Interviewer: How does a small helical protein grip a surface that mixes exposed nonpolar side chains with charged arginines? That is the problem on this pyridoxamine 5'-phosphate oxidase from Micrococcales.

The target sequence is: MPEYTMHLETDEAWAHLRSKSFGRLAVSIEGQPEIYPVNFLATPAGIVIRTEEGTKLHRIDTNPRVAFEVDDSTSERAWSVVVKGTAERMDGTAVAAARHFPLWTWAPEPKDVFVRIRPTEVTGRLFNRKH

The starting minibinder is: MLSKEELEDAIINLFIYLHANNQNKLIQEYYAFKASGSGSDKAAKARIKKRLKEFVKDVDPEDRELYEAAIESLFE

Predicted starting complex, target first:
Amino acid sequence: MPEYTMHLETDEAWAHLRSKSFGRLAVSIEGQPEIYPVNFLATPAGIVIRTEEGTKLHRIDTNPRVAFEVDDSTSERAWSVVVKGTAERMDGTAVAAARHFPLWTWAPEPKDVFVRIRPTEVTGRLFNRKH
Amino acid sequence: MLSKEELEDAIINLFIYLHANNQNKLIQEYYAFKASGSGSDKAAKARIKKRLKEFVKDVDPEDRELYEAAIESLFE
């Protein structure tokens, strides 16, 4: 009998992350949890977040420990993946890539800030909503 | 030599570029290759690597070695 909740293997959790472009970044600012909706890209080297809210995320420099969550659901199933890790701002790295390649949609705008997350723990869950 | 962080940054930049240039099929082929149990399909490895390297040809010469190394690291 299928269980109501199952643990996703790490590779499957990453496959779920790769299927989405929007998630939630949790940071701690002087002990206060803050959650920000963010656009992201999963890559072989971690999570990349693009945001226009770079000044709000500047405080990652003081406490780089973050959590990042993505989920999706239907009437029959839901899944959730949480990535814990450390975040840092990416100095001009995404701008350097744009300089070397043709510009297309999703290319960084001048005000965009890129933040990378180096994962230390990835957990995924799958919830069956029918018996 | 090239640091782990430099290689990781190059990988991130490459995938941002691939995503922005509508190369989802190539990205999917890479992840399907990785899921297949690594190294068992030498022809697929060579084909995917060759296509990835074609995106590096427009990179400044001073950065090409970095991106080629990053691509090699994707298959290790």

Designer: Mainly through its first helix, which lays nonpolar residues against target loops and a strand, with acidic residues facing target R116 and R118. All structures and binding effects here come from computation, not measurement. Substitutions are always in the binder, and each trial is compared with the parent sequence, the best design so far.

Interviewer: The first trial combines E8F, I11L and Y17I. E8 pairs with target R116 and R118, I11 rests on target P44 and A45, and Y17 meets target F101. What happens?

Designer: Predicted affinity falls sharply, and no reliable complex emerges. Phenylalanine cannot form salt bridges, a plausible cause, though three residues change together.

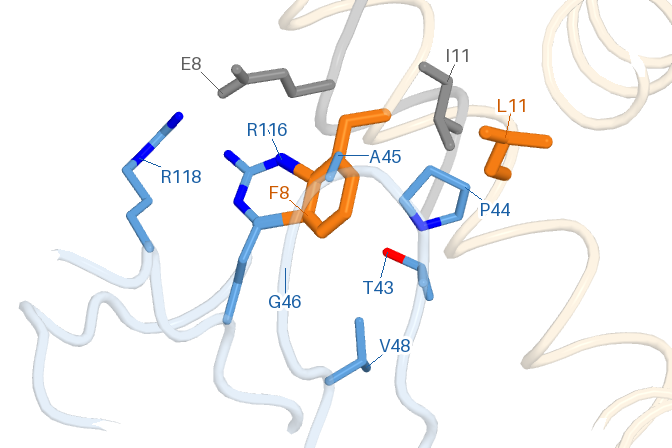
E8F and I11L near target P44, A45, R116 and R118, with old side chains gray, new ones orange and target residues blue. Here and below, any dashes link polar atoms that lie close in one sampled model; a bond that most other predictions lack is treated as absent in the text.

Interviewer: What about F15A, N22T and V59S? F15 covers target T43 and P44, N22 has no stable partner, and V59 touches target H100 and F101.

Designer: The variant is predicted to bind far more weakly, with its placement uncertain. Shrinking F15 and V59 probably removes useful nonpolar surface.

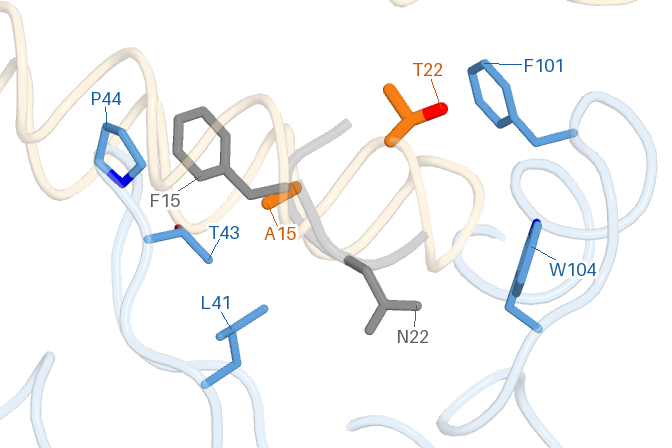
F15A and N22T, overlaid on the parent's pose, near target T43, P44 and W104.

Interviewer: Next come Y17F, A20S and L74Q, at residues touching target F101, W106 and P44, respectively.

Designer: They are predicted to be deleterious. Positions 17 and 20 lose steady contact, and Q74 only grazes target P44, although binder Y30 now reaches it. The more polar serine and glutamine may suit these nonpolar partners poorly.

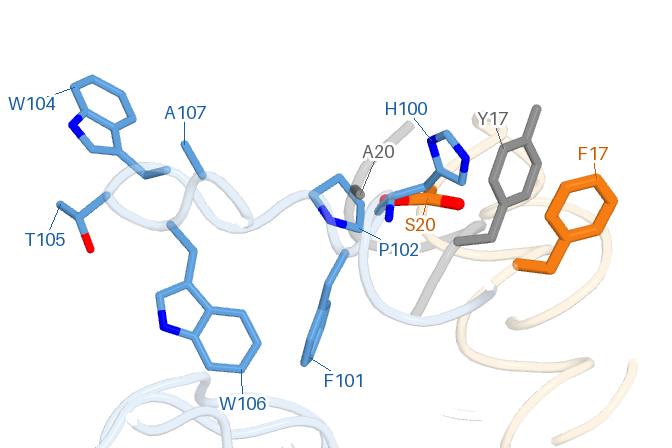
Y17F and A20S near target F101 and W106.

Interviewer: And E5D, E8K and D9V? All three original acids form salt bridges with target R116, R118 or both.

Designer: Predicted affinity decreases steeply, leaving no dependable pose. Removing one negative charge and reversing another likely spoils the attraction to the arginines.

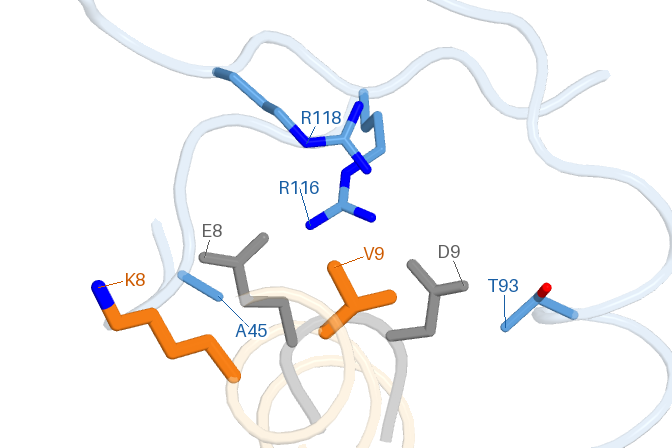
E8K and D9V, overlaid on the parent's pose, near target R116 and R118.

Interviewer: Consider E5Q, N13L and Y17F. E5 pairs with target R118 but lies near the like-charged target E88. N13 brushes target M90 and A94, and Y17 touches target F101.

Designer: This combination is predicted to bind more tightly and becomes the parent sequence. Q5 hydrogen-bonds to target E88 and R118, L13 packs against target M90 and A94, and F17 has no steady partner. Relieved repulsion and better nonpolar packing could both contribute.

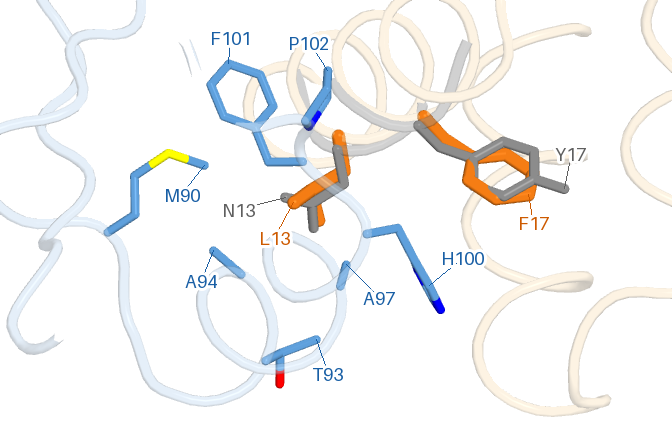
N13L and Y17F near target M90, A94 and F101.

Interviewer: From there, what of I11K, L13R and F17I? I11 contacts target P44 and A45, L13 meets target M90 and A94, and F17 is unengaged.

Designer: Predicted affinity falls. I17 reaches target A97 and A98, but K11 loses target P44 and R13 loses target A94. Charged groups probably fit these nonpolar spots badly.

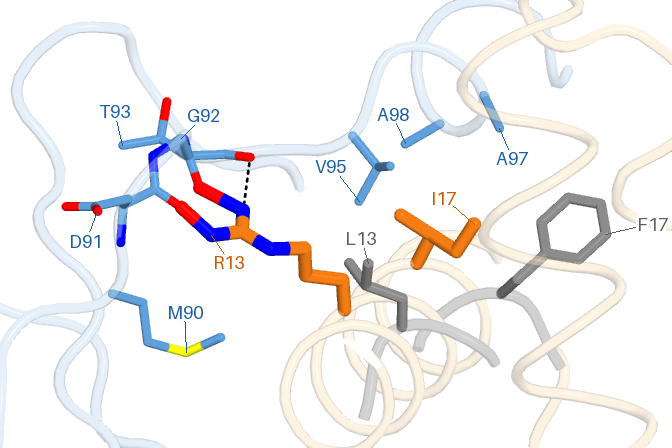
L13R and F17I near target M90, A97 and A98.

Interviewer: Now Q5E, N22G and I48L. Only Q5 has steady partners, target E88 and R118.

Designer: The set is predicted to be neutral. E5 still lies against target R118 without the hydrogen bonds, and the others remain unengaged. This hints that the earlier gain owes more to L13 than to Q5.

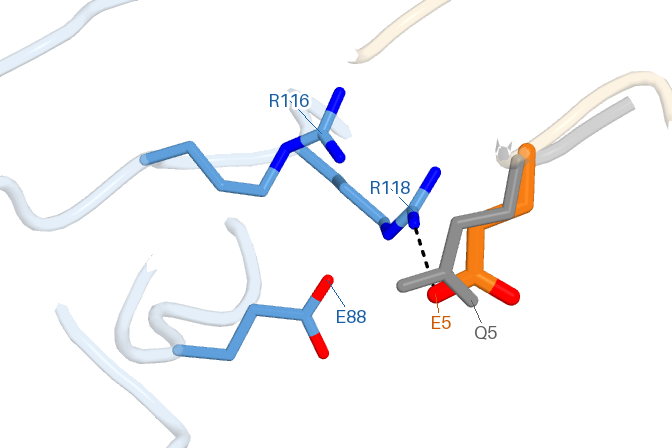
Q5E near target E88, R116 and R118.

Interviewer: How do E8D, F17Q and L66N fare? E8 touches target A45 and both arginines, while the other two lack regular contacts.

Designer: They are predicted to be severely damaging, and no trustworthy pose results. Aspartate keeps the charge but may be too short. The other two substitutions might instead unsettle the binder's fold.

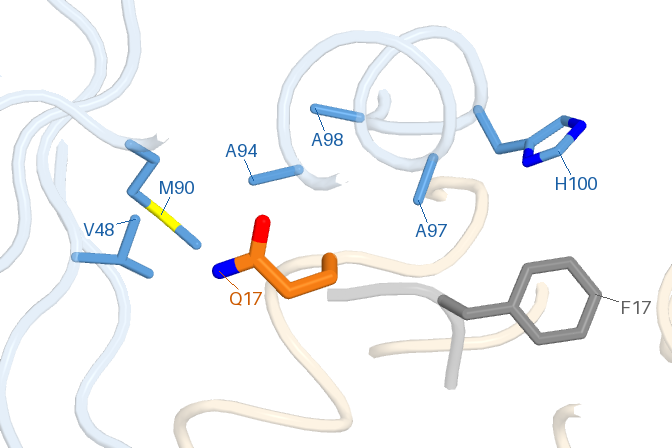
F17Q, overlaid on the parent's pose, near target A97, A98 and H100.

Interviewer: Take Q5M, F15M and D63M. Q5 bonds to target E88 and R118, F15 covers target T43 and P44, and D63 skims target H100.

Designer: These are predicted to be tolerated, with no clear gain. M5 rests on target R118, M15 keeps both partners, and M63 meets target A97 and F101. Position 15 apparently can manage without an aromatic ring.

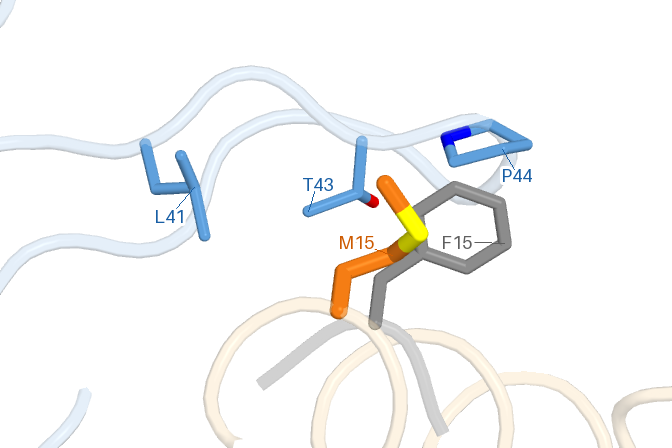
F15M near target L41, T43 and P44.

Interviewer: Then I12M, F15Y and L74R? I12 sits among target A45, V48, M90 and R116, F15 on target T43 and P44, and L74 on target P44.

Designer: Predicted affinity drops greatly. Yet M12 adds target T43 and G46, Y15 keeps its partners, and R74 hydrogen-bonds to the backbone of target P44. Binder Q5 loses its bond to target E88, but the contacts hardly explain so large a decline.

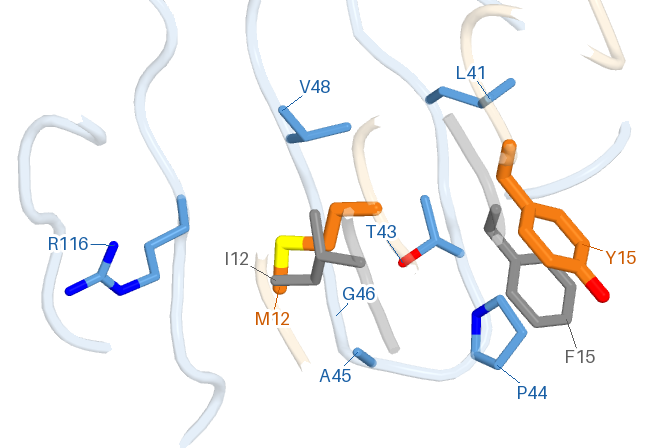
I12M and F15Y near target T43, P44, A45 and V48.

Interviewer: What follows from I16M, Y67F and L74P? I16 touches target V48, Y67 grazes target A97, and L74 meets target P44.

Designer: The design is predicted to bind much more weakly. M16 and F67 gain partners, but the binder shifts, P74 leaves target P44, and binder E8 loses target A45 and R118. Proline may distort the fourth helix.

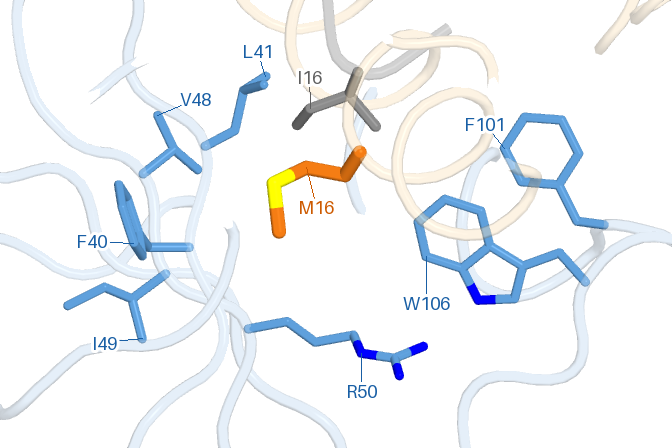
I16M near target L41, V48, I49 and R50.

Interviewer: Suppose the substitutions are Q5E, I16L and K34E. Q5 bonds to target E88 and R118, I16 touches target V48, and K34 has no steady contact.

Designer: Predicted affinity is essentially unchanged. L16 adds target L41 and F114, while E5 only brushes the arginines and E34 stays unengaged. Gains and losses may cancel.

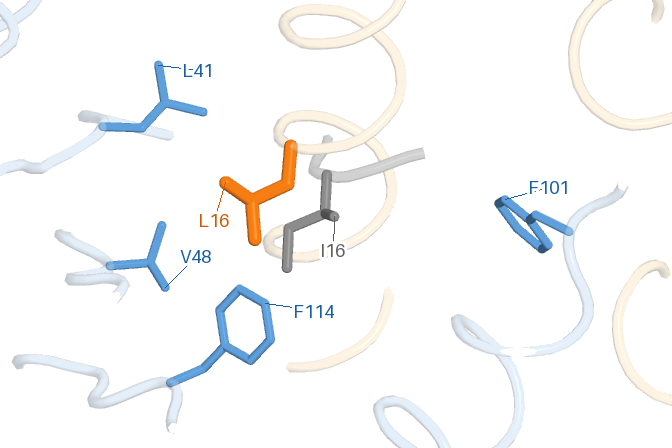
I16L near target L41, V48 and F114.

Interviewer: And I16L with E54D and Y67M? Again I16 touches target V48, while E54 has no partner and Y67 skims target A97.

Designer: Predicted affinity rises, making this the parent sequence. The pose shifts, and L16 nestles among target L41, V48, F101, L103 and F114. Binder L13 trades target M90 for F101, and Q5 loses target E88. Leucine's shape seems to suit this pocket, but it brought no net gain in the previous trial, so D54 and M67 may matter despite lacking steady contacts.

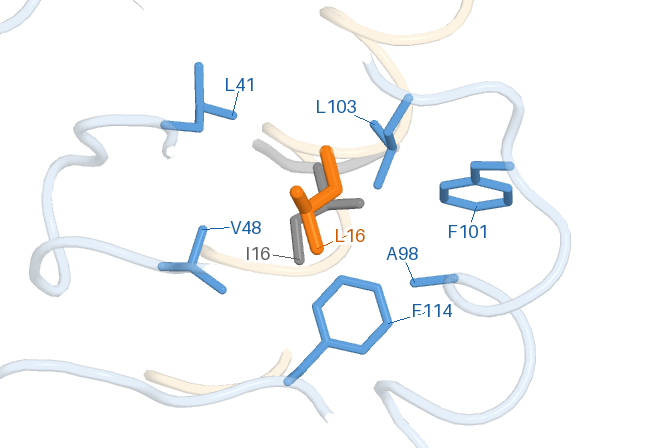
I16L near target L41, V48, F101, L103 and F114.

Interviewer: Next are I12S, F17S and L66F. I12 contacts target A45, V48, M90 and R116, F17 now meets target F101, and L66 is unengaged.

Designer: The trio is predicted to be strongly deleterious. The binder moves, with S17 reaching target W104 and F66 target T93 and A94. S12 makes only glancing contacts, and binder E8 loses its salt bridge. Serine is probably too small and polar to replace I12.

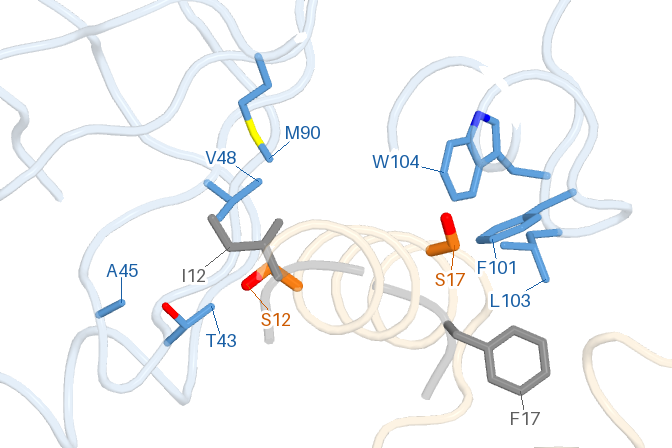
I12S and F17S near target V48, M90, F101 and W104.

Interviewer: What about Q5W, I11L and Y30I? Q5 bonds to target R118, I11 rests on target P44 and A45, and Y30 grazes target P44.

Designer: Predicted affinity decreases. W5 merely brushes target R116, L11 scarcely reaches target A45, and binder I30 and L74 are off target P44. A new hydrogen bond from binder H19 to target W104 seemingly cannot offset the loosened grip on that loop.

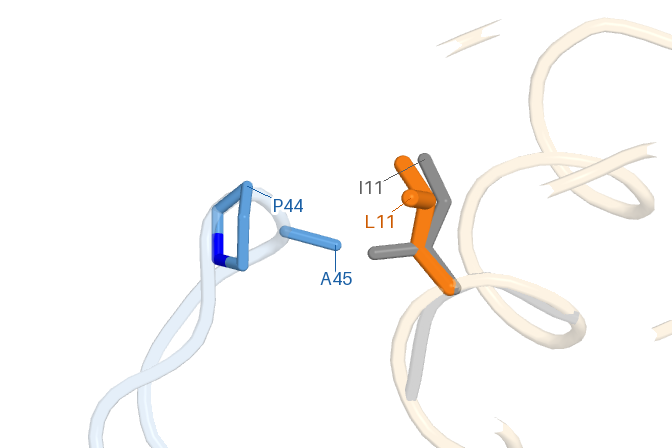
I11L near target P44 and A45.

Interviewer: And E8K, D9R and F17V? E8 pairs with target R118, D9 with target R116, and F17 touches target F101.

Designer: They are predicted to be highly damaging, with no credible pose. Two positive charges facing arginines likely turn attraction into repulsion.

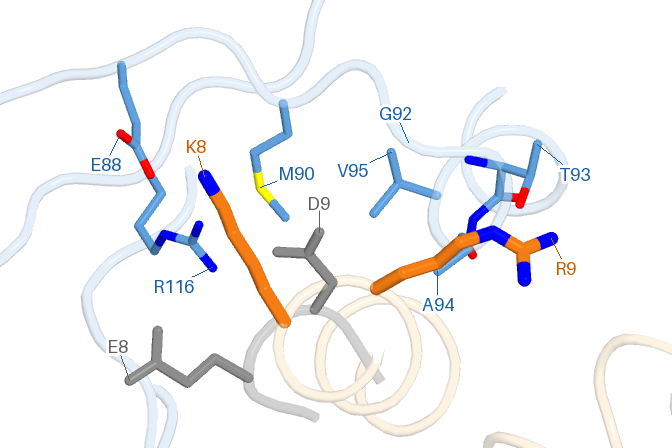
D9R and E8K, overlaid on the parent's pose, near target M90 and R116.

Interviewer: Which design is best overall?

Designer: The one carrying E5Q, N13L, I16L, Y17F, E54D and Y67M. It is predicted to bind far more tightly than the start, with a confidently modelled interface.

Its sequence is: MLSKQELEDAIILLFLFLHANNQNKLIQEYYAFKASGSGSDKAAKARIKKRLKDFVKDVDPEDRELMEAAIESLFE

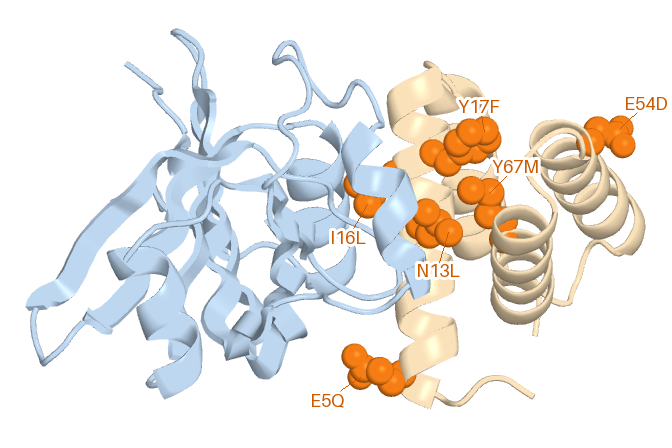
The final complex, with the target pale blue, the binder pale orange and side chains that differ from the start as orange spheres.

Interviewer: So what does this target want?

Designer: The predictions favor acids at binder positions 8 and 9, facing target R118 and R116, beside a nonpolar stripe. That stripe has isoleucine at 12 against target V48 and M90, leucine at 16 in the adjoining pocket, and L13, F17 and A20 around target F101. Binder I11, F15, Y31 and L74 enclose target P44. Position 5 accepts glutamine, glutamate or methionine, and methionine can serve at 15.

They disfavor positive charge opposite the arginines, replacing E8, small or polar residues in the stripe, and loosening the hold on target P44. Extra contacts alone do not ensure a better prediction, and because substitutions come in groups, each residue's role remains an inference.